Side-chain substitutions in a minibinder against a LytTR-type domain

The surface covered by the binder is a stretch of largely hydrophobic strands, bordered by loops and charged side chains, on an HTH LytTR-type domain-containing protein from an unclassified Paenibacillus. The binder, 81 residues long, lays its second and third helices across it. All structures and effects described here come from comparing computed models of the complex, not from measurement.

Target sequence: MEIIGVKIEGRTGEEADFVIFPIHSVNYISMFSIGKSAEPLPAFHTTNGSYVPIVTLRDLSVALKQFGFTYYDKSTLVNKNRIKGRKRDKGVLIVTFVDNSEIAVAGRSRYR

Starting binder: MDKEEFLRRLRKTLKEEIKSMKGLTPEDRKALNKAKDLIMKMASKTYDRFGGEISEEDFNQLAKGFIKAMKLDLAYAREKR

Computed backbone of the complex, before any changes:
Amino acid sequence: MEIIGVKIEGRTGEEADFVIFPIHSVNYISMFSIGKSAEPLPAFHTTNGSYVPIVTLRDLSVALKQFGFTYYDKSTLVNKNRIKGRKRDKGVLIVTFVDNSEIAVAGRSRYR
Amino acid sequence: MDKEEFLRRLRKTLKEEIKSMKGLTPEDRKALNKAKDLIMKMASKTYDRFGGEISEEDFNQLAKGFIKAMKLDLAYAREKR
Repeated sequence: MEIIGVKIEGRTGEEADFVIFPIHSVNYISMFSIGKSAEPLPAFHTTNGSYVPIVTLRDLSVALKQFGFTYYDKSTLVNKNRIKGRKRDKGVLIVTFVDNSEIAVAGRSRYR
Repeated sequence: MDKEEFLRRLRKTLKEEIKSMKGLTPEDRKALNKAKDLIMKMASKTYDRFGGEISEEDFNQLAKGFIKAMKLDLAYAREKR
């Protein structure tokens, strides 16, 4: 399943700001805001960059579960199929993805 | 719908969305119109990628996404000021 999104960083105001990426390439999803007054937006983080989706997928939560996403923090969905390793470090869970990128999260718990 | 109709309806939809927005400065309107022009270019390429006719539901989903992209460009423009 492919997603059309716009770059969060390195924006030029040109066509290259729009990127098509497969959902299975996404390591994790978090929420971000532009400035103080903007509504939080979902950021899809891939090896090649981070994007805000512009195509609204019907029943996105069902699709995300099918591709192995689960909550590892209150507002962070992690793609289990992209995990290389996990370890506890000083009370947080460090998740390493197949591209060697890392995030720190509370860990899988009662978040649904 | 064919490509010509898709692009015509999307441009109309984006124009109407800008008209419905409140509290826009002249600079905001300039940013929105610039984003709209870019979006029309990308919508043309998006149509070519899907091939064939786009259903009414597919149009509604794409239009909502492009409106979000336009509003994101506005938010970035406001942060630069």

Substitutions are always in the binder. Each mutant is made from, and compared with, the working design, meaning the best design so far.

Y76F alters a helix 3 tyrosine that hydrogen-bonds to the backbone of target I8 and lies against target R11 and I34. Predicted affinity rises, and the mutant becomes the working design. The phenylalanine keeps R11 and I34 and packs against target I8 and F32, suggesting that nonpolar contact here is worth more than the hydroxyl's bond.

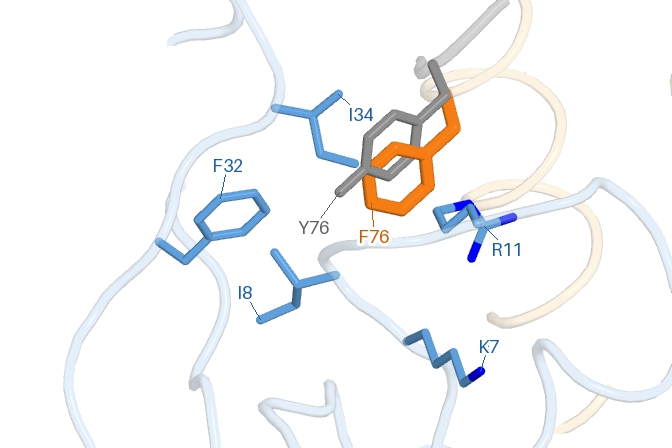
Y76F, with the old side chain in gray, the new in orange, and target residues including I8, R11, F32 and I34 in blue. Dashes in these pictures mark polar contacts in a single prediction; a bond that most other predictions lack is treated as absent in the text.

A69N and D73S together replace an alanine resting on target F18 and I54 and an aspartate salt-bridged to target R11. The predicted loss is large. No reliable complex emerges, so new contacts cannot be described. A bigger, polar side chain at 69 may suit its hydrophobic neighbors poorly, but the two effects are not separable.

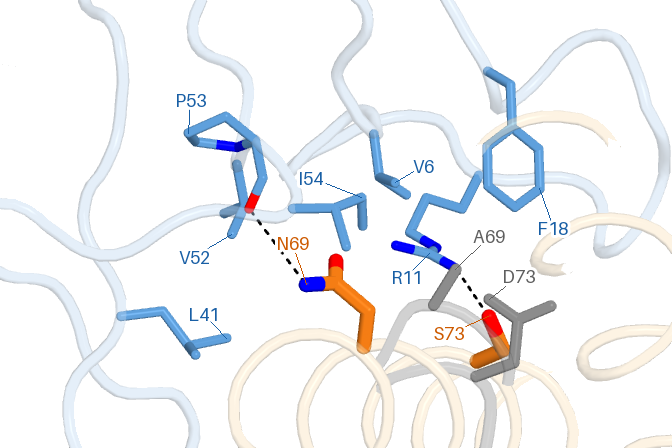
A69N and D73S near target R11, F18 and I54.

M42F exchanges a helix 2 methionine that contacts target F18. The change is predicted to be neutral and is not retained. The ring additionally reaches target I4 and I20, but this wider contact brings no evident benefit.

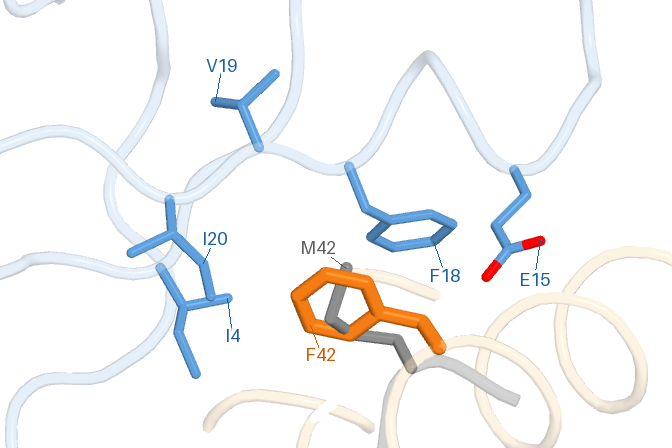
M42F with target I4, F18 and I20.

K41Y replaces a lysine that only grazes target E15. Computed binding goes down sharply, and the binder can no longer be placed with confidence. So light a contact does not explain an effect of this size.

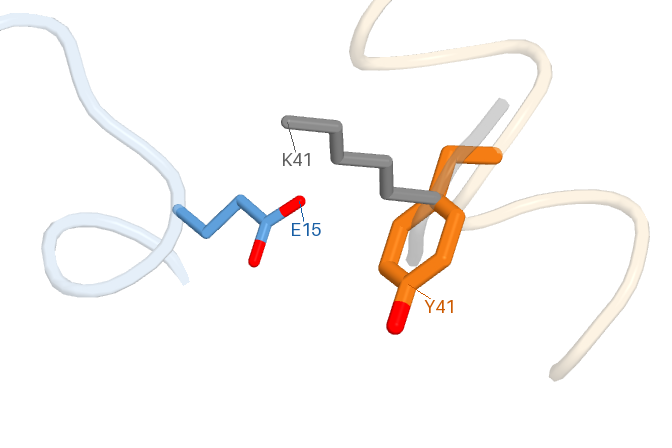
K41Y beside target E15.

L38A shortens a leucine lying on target E14, while R49K replaces an arginine that pairs with target E2 and contacts target I20. Predicted affinity is essentially unchanged, and neither is kept. Both new residues preserve these contacts, and binder K34 now meets target G13. Lysine apparently supplies the charge that arginine did.

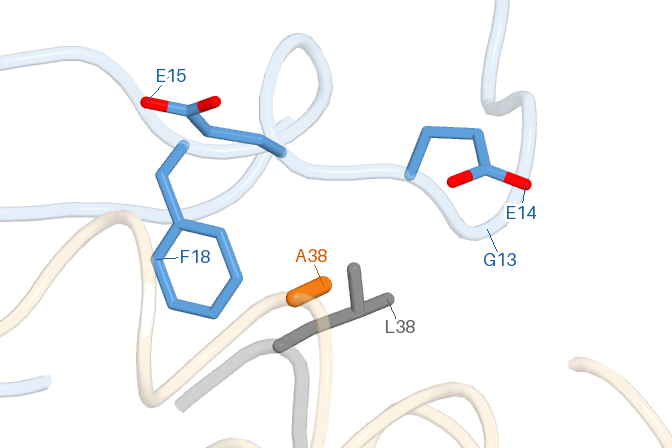
L38A with target G13, E14, E15 and F18.

K45R modifies the lysine salt-bridged to target E15. The substitution is predicted to be neutral, so lysine stays. Arginine forms the same bridge, which suggests that either cation serves.

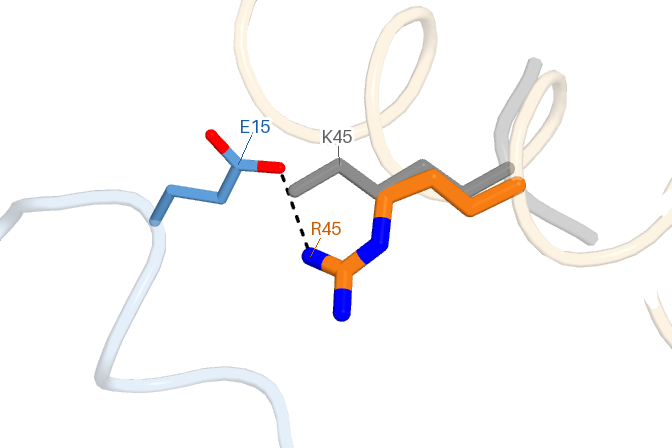
K45R beside target E15.

F76V replaces the ring that lies among target I8, R11, F32 and I34. It is predicted to be deleterious. Valine retains only R11, the binder shifts, and binder E79 loses target I34. A short, branched side chain probably cannot fill this site.

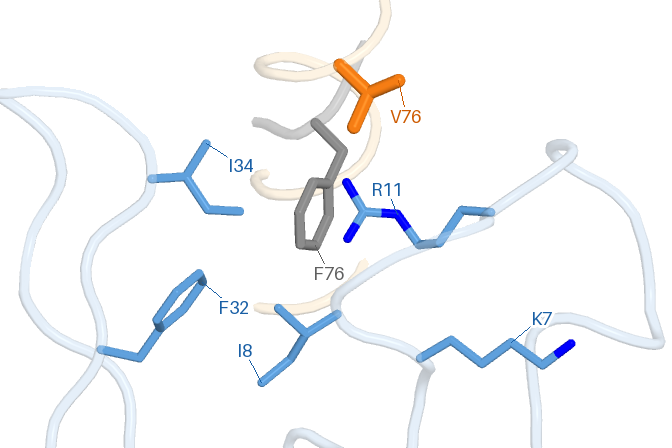
F76V with target I8, R11, F32 and I34.

M42F returns in combination with A69G; both original residues touch target F18, and the alanine also touches target I54. The result is a predicted gain, and both enter the working design. F42 spans target I4, F18, V19 and I20, whereas G69 makes only glancing contacts. Binder T46 moves from target I4 to I20, and binder F50 and F66 meet I4. Since M42F alone has no clear effect, the glycine appears to matter, by itself or with the ring, perhaps by letting the helices settle closer.

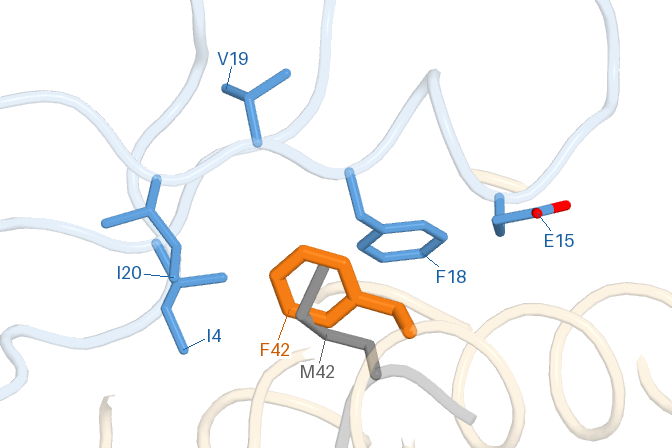
M42F with target I4, F18, V19 and I20.

R49L removes the arginine that bridges to target E2 and lies on target I20, and A75I enlarges an alanine touching target I34. Computed binding goes down. L49 hardly reaches I20, while I75 gains no new partner. The missing salt bridge is a plausible cause, although the isoleucine may contribute.

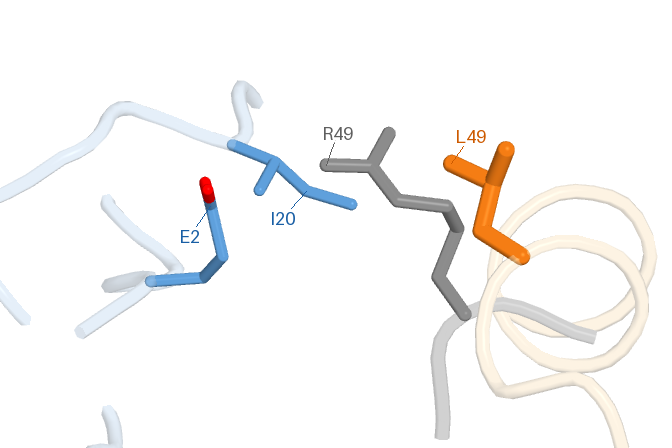
R49L with target E2 and I20.

K45P puts proline in place of the lysine paired with target E15. This is predicted to diminish binding. Proline makes no stable contact, and binder T46 and F50 lose target I20 and I4, respectively. Besides removing the charge, it probably distorts helix 2, since it lacks a backbone amide hydrogen.

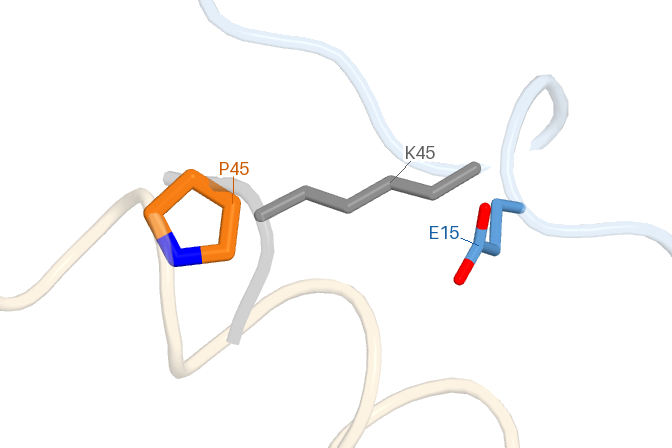
K45P beside target E15.

L38A, now on its own, trims a leucine touching target E14 and E15. Predicted affinity rises, and the alanine is carried forward. It retains E14 and binder K34 reaches target G13, although binder F76 loses target I8. A smaller residue may fit this edge better. The earlier neutral result involved R49K and a different background, either of which could account for the difference.

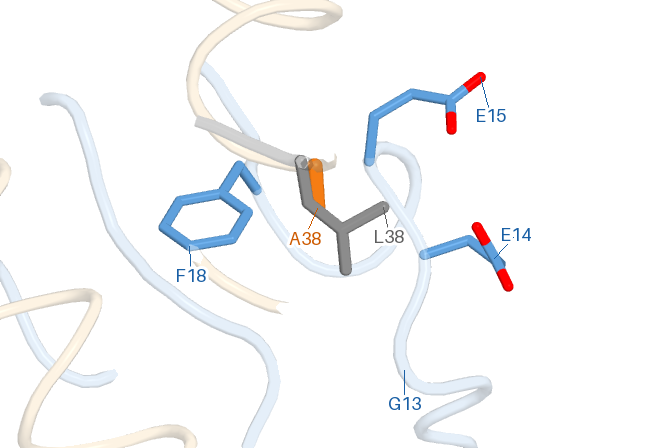
L38A near target G13, E14 and E15.

T46L and E79P replace a threonine on target I20 and a glutamate on target I34 and G35. The pair gives a predicted loss. L46 contacts target I4 instead, P79 keeps only I34, and binder F42 loses target V19. Either altered packing or proline's disturbance of helix 3 could be responsible.

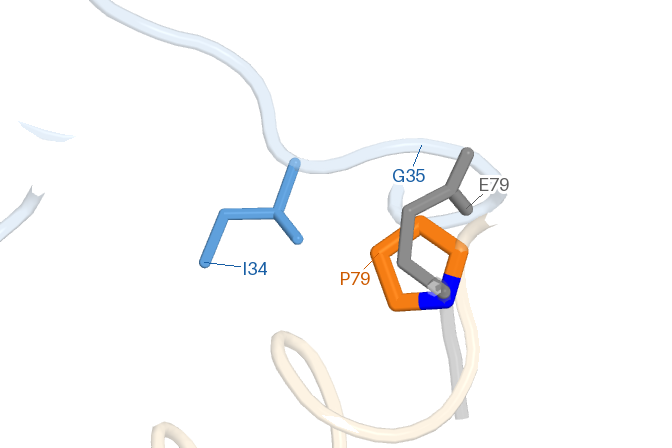
E79P with target I34 and G35.

K41L changes a lysine now lying against target E15, and F76L changes the ring on target R11, F32 and I34. Together they are predicted to be strongly deleterious. Both leucines keep those partners, so the contacts offer little explanation. Loss of the positive charge near E15, of the flat aromatic surface, or of both may be the cause.

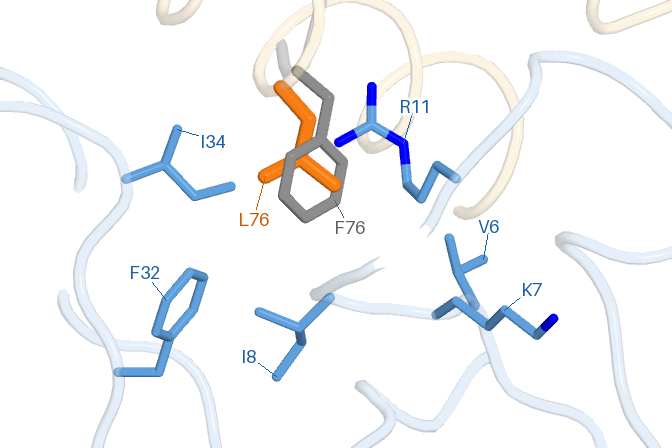
F76L with target R11, F32 and I34.

G65A adds a methyl group where glycine skims target I54 and V55, and F76M replaces the same ring on target R11, F32 and I34. Predicted affinity falls steeply. A65 packs against I54 and V55, but binder L62 loses V55 and M76 misses F32. The methyl may prop the helix away from the target, or flexible methionine may be a poor substitute for a ring.

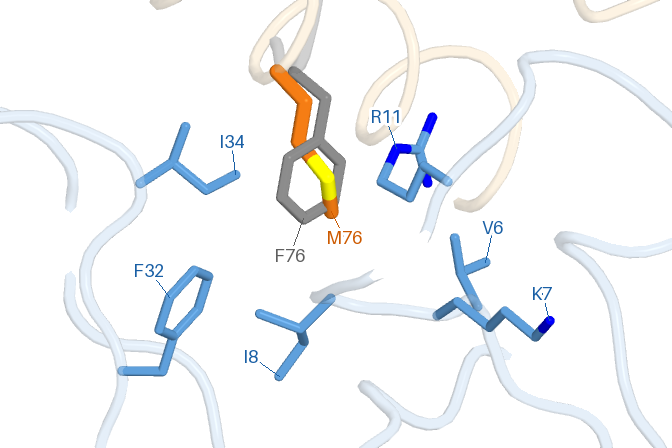
F76M with target R11, F32 and I34.

D73L replaces the aspartate that bridges to target R11 and touches target F18, while F76W replaces the phenylalanine on target R11, F32 and I34. The combination is predicted to boost binding and becomes the working design. L73 keeps F18 without the salt bridge, and tryptophan extends to target V6, I8 and V52 while retaining the phenylalanine's partners. Fuller hydrophobic burial probably outweighs the lost ion pair, although neither substitution is tested alone.

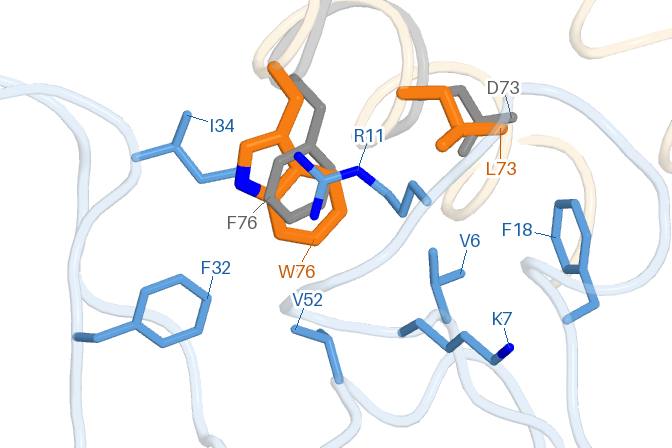
F76W and D73L with target V6, R11, F18, F32, I34 and V52.

T46S shortens the threonine on target I20, and K68L replaces a lysine that hydrogen-bonds to the backbone of target P53 and lies on target I54. Computed binding holds level, and neither is adopted. S46 only brushes I20, and L68 keeps I54 without the hydrogen bond. These interactions seem to contribute little, unless opposing effects cancel.

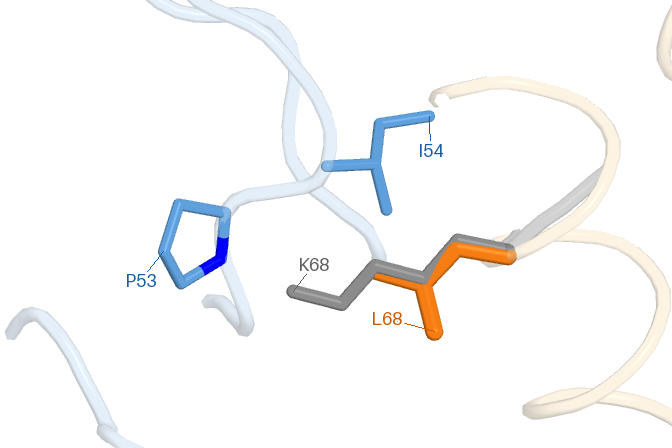
K68L with target P53 and I54.

The best design overall therefore carries L38A, M42F, A69G, D73L and F76W, the last occupying the original tyrosine's position. Its interface is modelled with confidence, and its predicted binding is far better than that of the starting binder.

Final binder: MDKEEFLRRLRKTLKEEIKSMKGLTPEDRKALNKAKDAIMKFASKTYDRFGGEISEEDFNQLAKGFIKGMKLLLAWAREKR

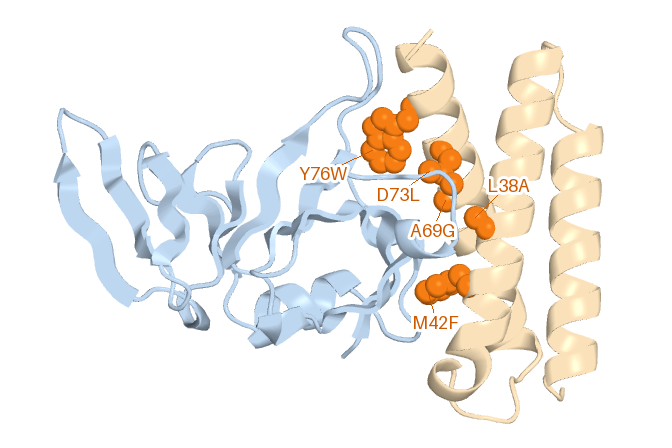
The final complex, with the target in pale blue, the binder in pale orange, and side chains differing from the start as orange spheres.

The predictions favor a binder that covers this target's hydrophobic surface with aromatic side chains and keeps small residues where the fit is close. Binder position 76 does best with a large ring, tryptophan in the final design, among target V6, I8, R11, F32, I34 and V52, together with leucine at 73 on target F18. Phenylalanine at 42 covers target I4 and F18 through I20, and is favored when paired with glycine at 69. Alanine suits 38 in that background. Along the acidic border, the models favor positive residues at binder 45 and 49, facing target E15 and E2, and the retention of lysine at 41.

The predictions argue against valine at 76, tyrosine at 41 and proline at 45. On the weaker evidence of paired substitutions, they also discourage leucine or methionine at 76, leucine at 41 or 49, proline at 79, and added bulk at 65 or 69.